The binder covers a mostly helical face of its target, a winged helix-turn-helix domain-containing protein from Planctomycetota. This surface mixes hydrophobic side chains with charged ones, and the binder lays two helices across it.

Target sequence: MAAGTETTETTTTLLQQIGEAAGNVWQVLQDEGPTSLSKLVKQVDFPRDVVVAAMGWLAREDKLQVDETSRGRLISLREEQF

Starting binder: DEEEDDDDDDDTNILRKAEKDFKKRIKDAKKQIKKALAGNGKLMKKKLKEVDELGDKFAKGFKKLMDS

Predicted starting complex, target first:
């Protein structure tokens, strides 16, 4: 067990959190369909900035669809299959 | 004195706060790297560059969400 050699823990932790948050965002959208940005931030159990960073990453890869409605932005998965 | 701010569920406000918080997280990450790698300047510079690139990638993501 190498206890004293974790020198880049902060960077690795952030990437890991964003990756986990992206998976959770994906799962919520798969299970519930279109979901508001506010609801996603509340439902995904990661810090707000991490959740939004994850959504931004998915959006930049064209994996999300964002629809503006009178009630705000609704986030959904683009038509994509595994 | 209280600020006049009684509309806090706006998507734009959520995005702006998250962007601000993320920039702070990047700044803190760089601070931690400088501290942890103080004795290894070459590795320090490499890790700082990686954090900067990470921040840049996610800044583009924030912009994409805001423009949507």
């Amino acid at each position: 067990m190498a206890a004293g050699t974790e020198t880049t823990e902060t960077t690795t932790t952030l990437l890991q959190q964003i990756g986990e948050a992206a998976g959770n965002v994906w799962q919520v959208l798969q299970d519930e369909g279109p979901t508001s940005l506010s609801k996603l931030v509340k439902q995904v159990d990661f810090p707000r900035d991490v959740v939004v960073a994850a959504m931004g990453w998915l959006a930049r890869e064209d994996k999300l669809q964002v629809d503006e409605t009178s009630r705000g932005r609704l986030i959904s998965l683009r038509e994509e299959q595994f | 004195d209280e600020e006049e701010d009684d509309d806090d569920d706006d998507d734009t406000n959520i995005l702006r706060k998250a962007e601000k918080d993320f920039k702070k997280r990047i700044k803190d990450a760089k601070k931690q790297i400088k501290k942890a790698l103080a004795g290894n300047g070459k590795l320090m510079k490499k890790k700082l560059k990686e954090v900067d690139e990470l921040g840049d990638k996610f800044a583009k993501g924030f912009k994409k969400l805001m423009d949507s």

All structures here are computed, and whether binding rises or falls is a prediction that no experiment has checked. Each variant is compared with the baseline, the best design up to that point.

What do I14Q and R25Y do in the binder's first helix? Ile14 rests against the target's Leu37, Ser38 and Arg48, while Arg25 touches its Leu14 and forms a salt bridge with its Asp49. Predicted binding is much weaker, and no reliable bound arrangement emerges. Losing a hydrophobic contact and a charge pair together may be too costly.

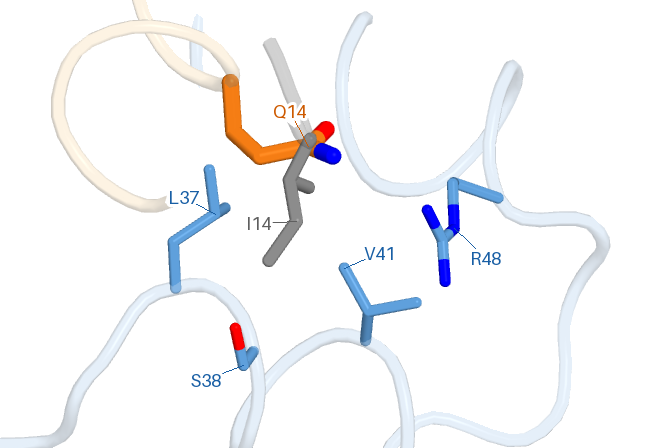
I14Q near the target's Leu37, Ser38, Val41 and Arg48, with the old side chain gray, the new one orange and target residues blue. In every panel, a dashed line is a polar contact in that particular model; the description keeps to bonds found in a majority of the models.

What about A29I, where the first helix's Ala29 only grazes the target's Thr10? This mutation is predicted to strengthen binding and enters the baseline. Isoleucine settles against Thr10, probably because its larger side chain spans a gap that alanine leaves open.

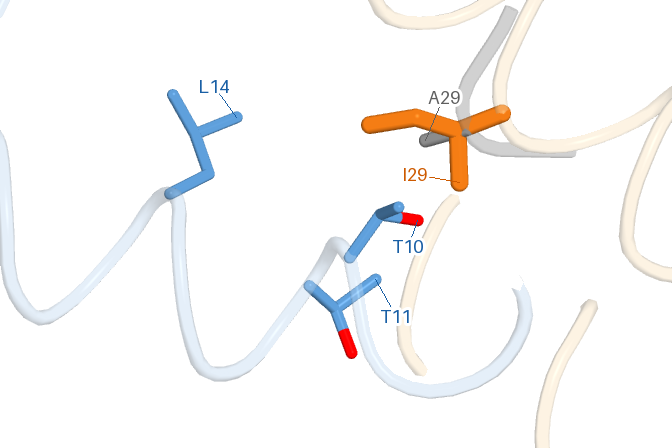
A29I beside the target's Thr10, Thr11 and Leu14.

How do A18F, D21A and R25D fare? Ala18 sits against the target's Arg48 and Val52, and Asp21 and Arg25 pair with its Arg48 and Asp49, respectively. The combination is expected to hurt badly, leaving the binder without a dependable placement. Phenylalanine may crowd a tight spot, and Asp25 would face another negative charge.

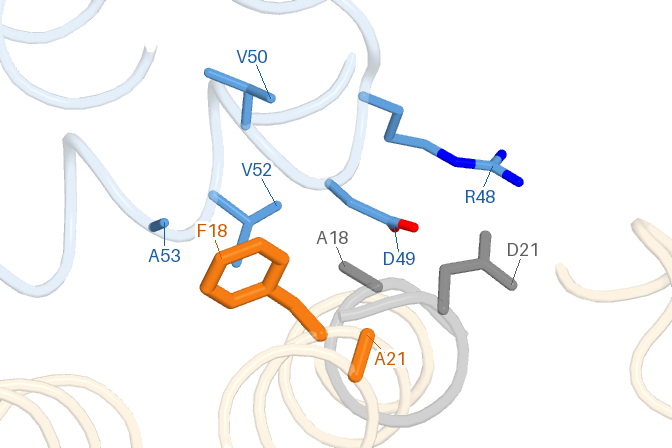
A18F and D21A with the target's Arg48, Asp49, Val52 and Ala53.

What happens with E53R and K57M in the second helix? Glu53 has no lasting target contact, and Lys57 just brushes the target's Arg60. Predicted binding is essentially unchanged, so the baseline stays. The new residues engage the target no more than the old, which likely explains the tolerance.

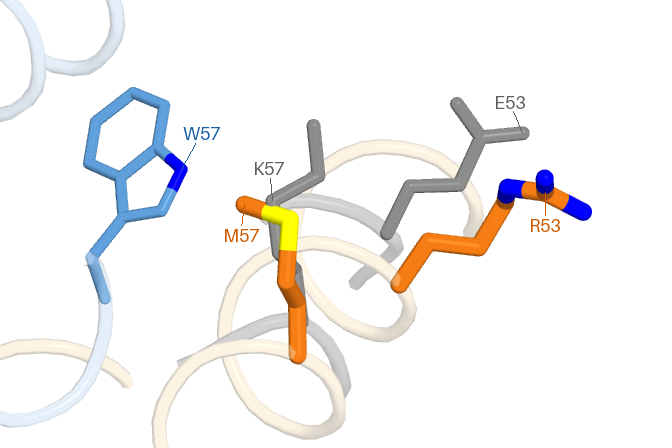
E53R and K57M near the target's Trp57.

Where do T12D, L15I and K34R lead? In the first helix, Thr12 skims the target's Arg73, Leu15 leans on its Leu37, and Lys34 makes no regular contact. Predicted binding is stronger, and all three join the baseline. Asp12 forms a salt bridge with the target's Arg73, and Ile15 reaches its Val52 and Arg73 as well as Leu37. Either could contribute, while Arg34 remains uninvolved.

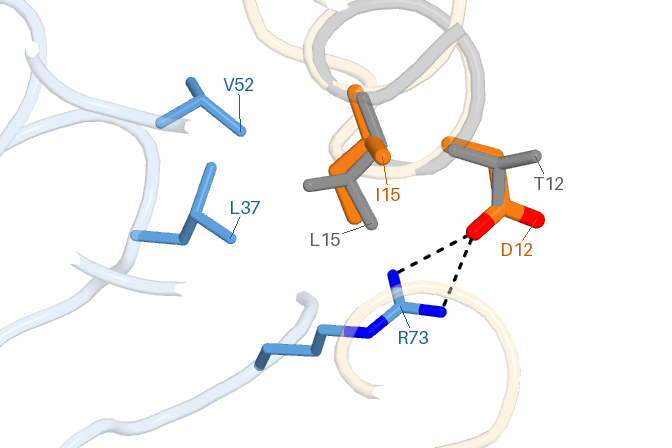
T12D and L15I with the target's Leu37, Val52 and Arg73.

What comes of F22Y, A36Y and S68K? The binder's Phe22 lies among the target's Leu14, Ile18, Asp49 and Ala53. Ala36 grazes the target's Thr7, and the terminal Ser68 touches its Val66. The set is predicted to weaken binding. Tyr36 meets the target's Gly4 and Thr7, and Lys68 its Glu68, but Tyr22 keeps only Ala53. The added hydroxyl may suit this largely hydrophobic site poorly.

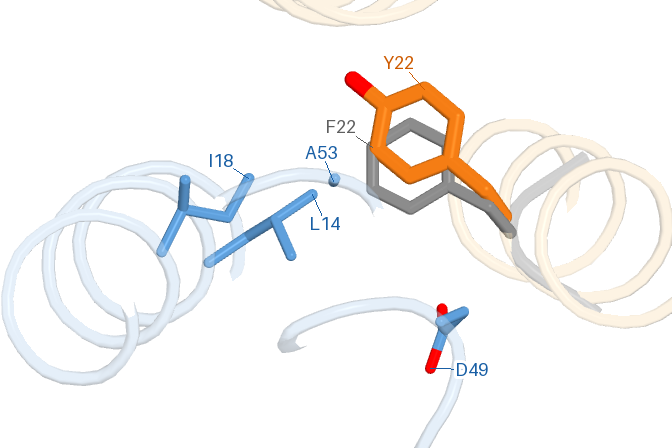
F22Y with the target's Leu14, Ile18, Asp49 and Ala53.

How does the binder respond to F58I, K60E and S68A? The second helix's Phe58 contacts the target's Leu15, Ile18, Ala53 and Trp57. Lys60 lies against the target's like-charged Arg60, and Ser68 against its Val66. These mutations are expected to hurt. Glu60 gains a salt bridge with Arg60 and Ala68 keeps Val66, but both Ile58 and the binder's Leu54 lose the target's Leu15. Uncovering that leucine may outweigh the new charge pair.

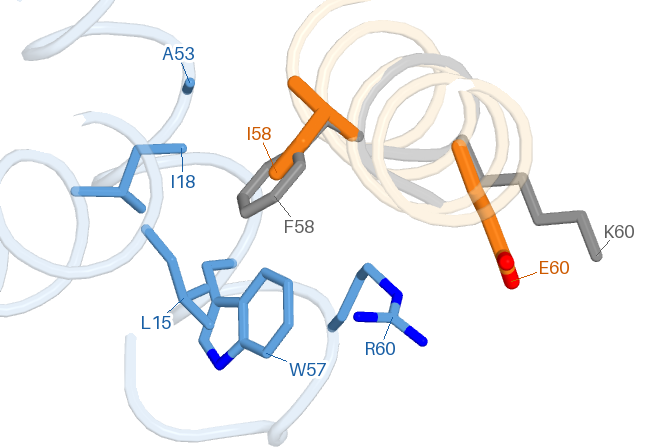
F58I and K60E with the target's Leu15, Ile18, Trp57 and Arg60.

What follows from R25K, K47H and G61Q? Arg25 bridges to the target's Asp49, while in the second helix Lys47 brushes its Thr8 and Gly61 its Gly56 and Arg60. Predicted binding is far weaker. Lys25 keeps the bridge, His47 has no steady partner, and Gln61 presses on Arg60. Elsewhere, the binder's Asp11 loses its hydrogen bond to the backbone of the target's Arg73. A side chain at 61 might disturb the fit, but the contacts do not clearly explain so large a drop.

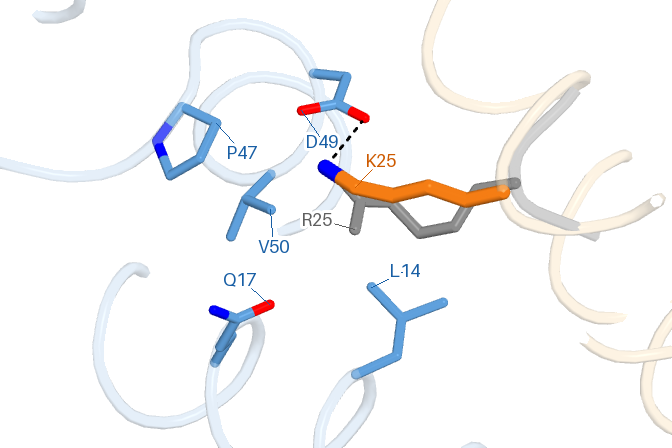
R25K with the target's Leu14, Gln17, Pro47 and Asp49.

What is the effect of A18S, L37H and F58W? Ala18 nestles against the target's Arg48, Asp49 and Val52, the binder's Leu37 has no steady target partner, and Phe58 covers the patch around the target's Trp57. This variant is predicted to weaken binding. Ser18 loses Arg48, Trp58 loses Trp57, and His37 stays out of the interface. Serine's polarity or tryptophan's bulk could be responsible.

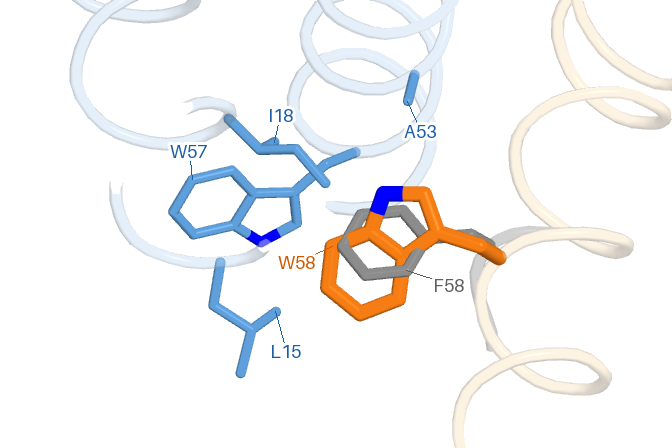
F58W with the target's Leu15, Ile18, Ala53 and Trp57.

How does D21K play out, given that Asp21 pairs with the target's Arg48 and touches its Asp49? Predicted binding holds about level, and the baseline is retained. Lys21 gives up the salt bridge but stays beside Asp49. The bridge seems dispensable, perhaps because a nearby acid suits lysine.

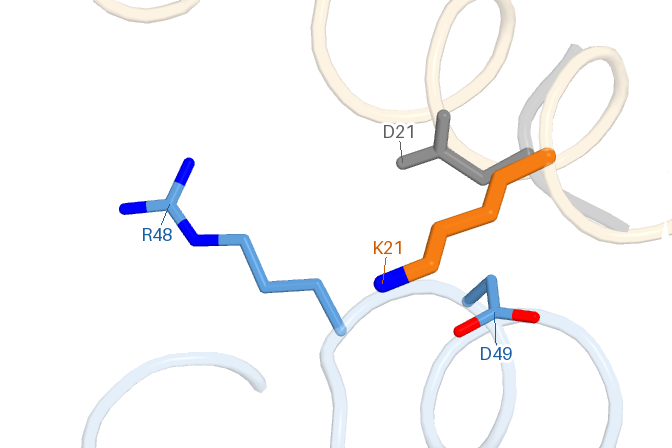
D21K with the target's Arg48 and Asp49.

What if D12T, I15L and I29A restore three starting residues? Asp12 pairs with the target's Arg73, Ile15 touches its Leu37, Val52 and Arg73, and Ile29 meets its Thr10. Predicted binding is weaker. The salt bridge disappears, the binder's Leu15 keeps only Leu37, and Ala29 hardly reaches Thr10. This supports the value of these contacts as a group.

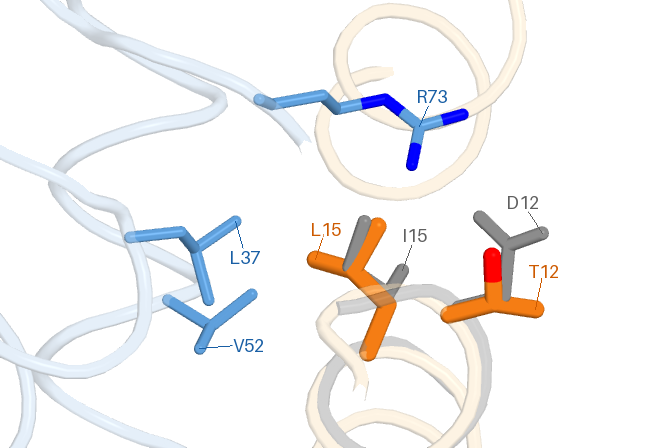
D12T and I15L with the target's Leu37, Val52 and Arg73.

How do D11E, I14V and D21Y turn out? The first helix's Asp11 touches the target's Leu37 and hydrogen-bonds to the backbone of its Arg73. Ile14 meets the target's Leu37 and Ser38, and Asp21 pairs with its Arg48. The trio is predicted to weaken binding sharply. Glu11 trades the backbone bond for a salt bridge with Arg73, Val14 keeps its partners, and Tyr21 loses Arg48. Since D21K tolerates that last loss, glutamate's length, valine's smaller size or tyrosine's bulk are likelier causes.

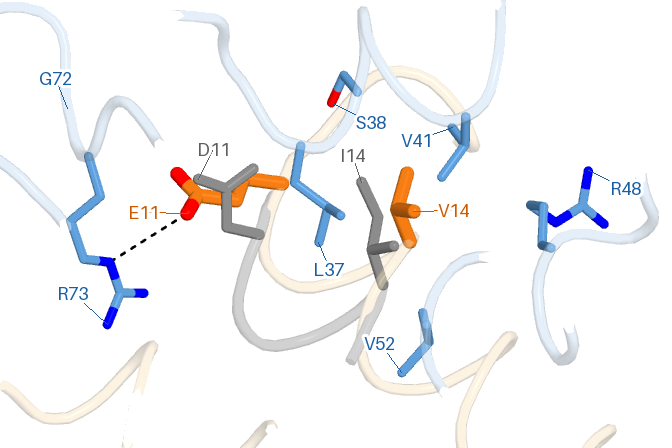
D11E and I14V with the target's Leu37, Ser38, Arg48 and Arg73.

What do K17Y, R25V and G61N bring? The first helix's Lys17 lies against the target's Arg48, Arg25 pairs with its Asp49, and Gly61 skims its Gly56 and Arg60. They are expected to hurt greatly. The binder shifts, with Tyr17 only grazing Arg48, Val25 unable to form a salt bridge, and Asn61 meeting the target's Ala59 and Arg60. The binder's Asp11 moves from the target's Arg73 to its Ser38. The lost bridge or added bulk at 61 may drive the shift.

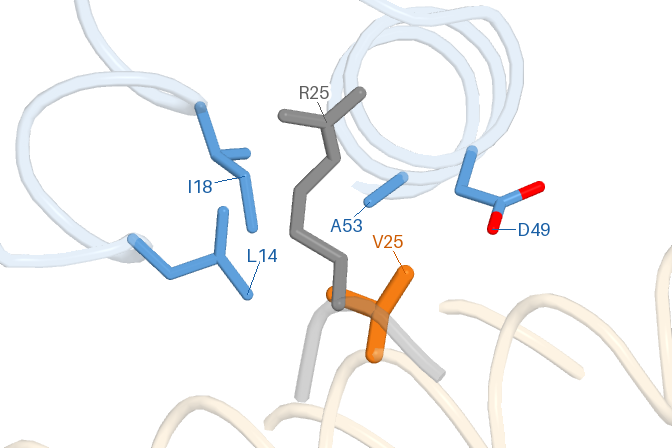
R25V, with the old binder overlaid on the new pose, near the target's Leu14, Ile18, Asp49 and Ala53.

What results from D11N, L54E and L65V? Asp11 bonds to the target's Arg73 backbone, and in the second helix Leu54 touches the target's Leu15. Leu65 rests on the target's Met55 and Gly56, its backbone bonding to Arg73. Predicted binding is much weaker. Asn11 keeps only the target's Leu37, Glu54 loses steady contact, and Val65 merely brushes its Ala59. The cost probably combines lost hydrophobic packing with a looser hold on Arg73.

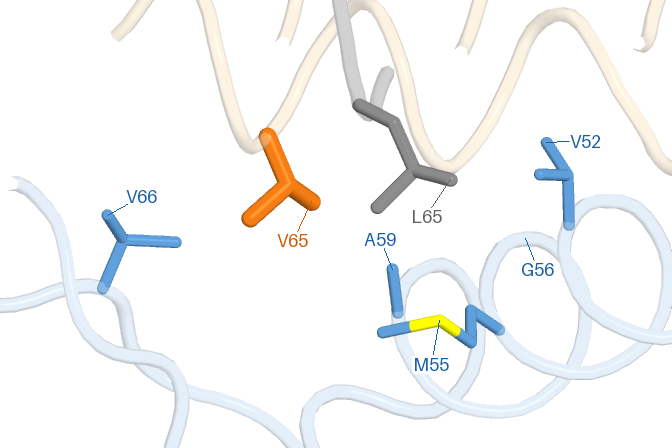
L65V with the target's Val52, Met55, Gly56 and Ala59.

What about R25G with L65W? Arg25 supplies the bridge to the target's Asp49, and Leu65 sits over its Met55 and Gly56. The pair is expected to hurt severely, and no trustworthy complex appears. Glycine removes the charge and may loosen the helix, while tryptophan may be too large for the leucine's site.

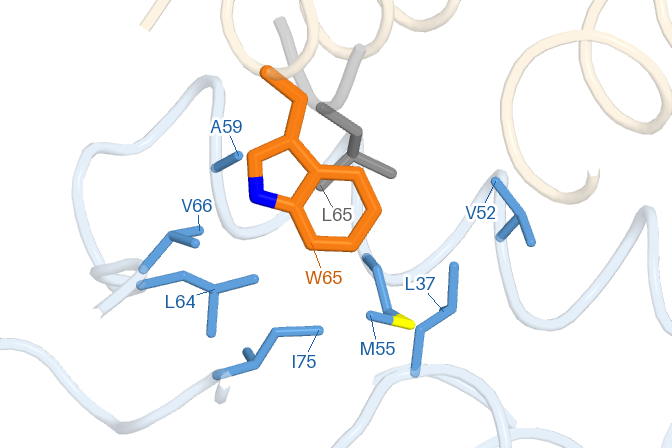
L65W with the target's Leu37, Val52, Met55 and Ala59.

How do L54F and F58I act together? Leu54 touches the target's Leu15, and Phe58, one turn along, touches its Leu15, Ile18, Ala53 and Trp57. The pair is predicted to strengthen binding and becomes part of the baseline. Phe54 spreads across the target's Thr11, Leu14 and Leu15, while Ile58 keeps Ile18 and Trp57. The ring at 54 plausibly covers the leucine left exposed in the earlier F58I variant, though neither mutation is tested alone.

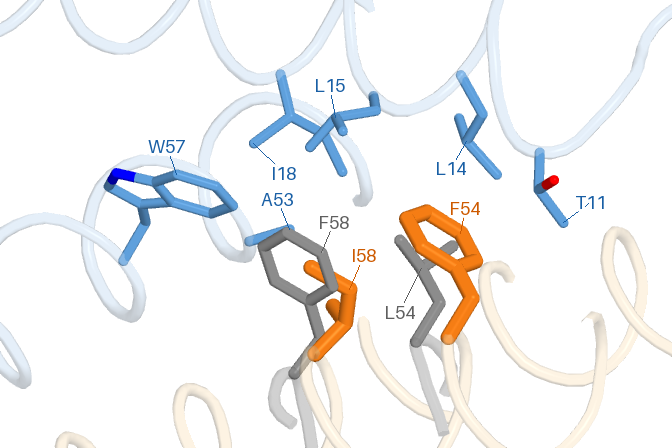
L54F and F58I with the target's Thr11, Leu14, Leu15, Ile18 and Trp57.

What does D11L do, where Asp11 touches the target's Leu37 and bonds to its Arg73 backbone? Predicted binding is weaker. Leu11 contacts both residues, but its side chain cannot hydrogen-bond, and the backbone bond from the binder's Met66 to Arg73 also disappears. Aspartate's short, charged side chain seems to provide an anchor that packing cannot replace.

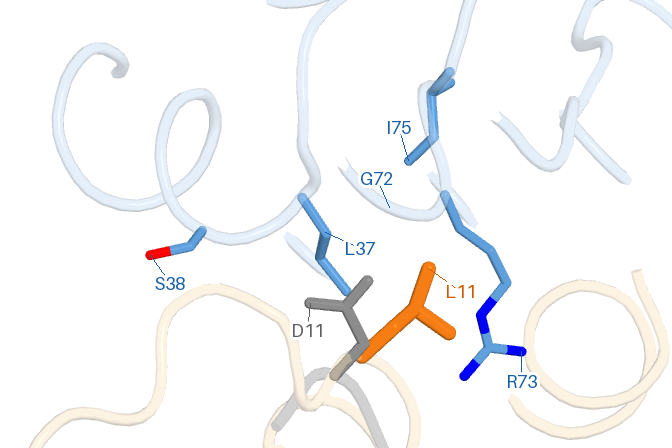
D11L with the target's Leu37, Ser38, Gly72 and Arg73.

The best design overall carries T12D, L15I, A29I, K34R, L54F and F58I. Its interface is modelled with confidence, and its predicted binding is far stronger than that of the starting binder.

Final binder: DEEEDDDDDDDDNIIRKAEKDFKKRIKDIKKQIRKALAGNGKLMKKKLKEVDEFGDKIAKGFKKLMDS

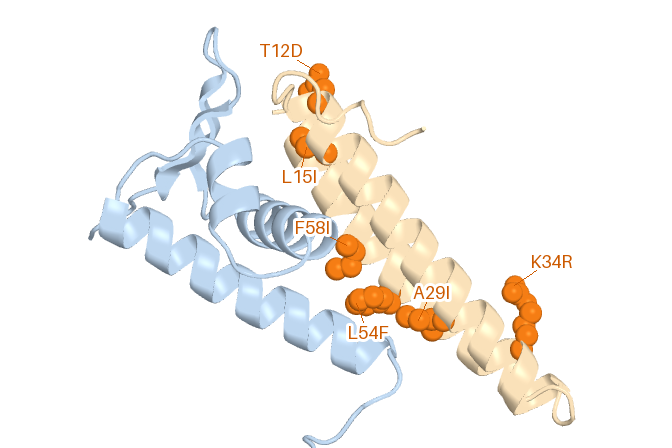
The final complex, with the target pale blue, the binder pale orange and side chains that differ from the start as orange spheres.

The predictions favor hydrophobic coverage held in place by well-placed polar contacts. Around the target's Leu37, Val52 and Arg73, they favor aspartate at binder positions 11 and 12, isoleucine at 14 and 15, and a small alanine at 18. The target's Thr10, Leu14, Leu15, Ile18 and Trp57 suit the binder's Phe22, Ile29, Phe54 and Ile58, with the last two best treated as a pair. The binder's Arg25 pairs with the target's Asp49, and its Leu65 fits over Met55 and Gly56.

The predictions argue against replacing the binder's Asp11 or Arg25, adding a side chain at Gly61, resizing Leu65, or putting polar groups at 14, 18, 22 or 54. Of these, only position 11 is tested alone, so the other cautions are less certain. Binder positions 53 and 57 appear more forgiving, and 21 accepts lysine. A new salt bridge is not enough to improve predicted binding when packing or a backbone hydrogen bond is lost alongside it.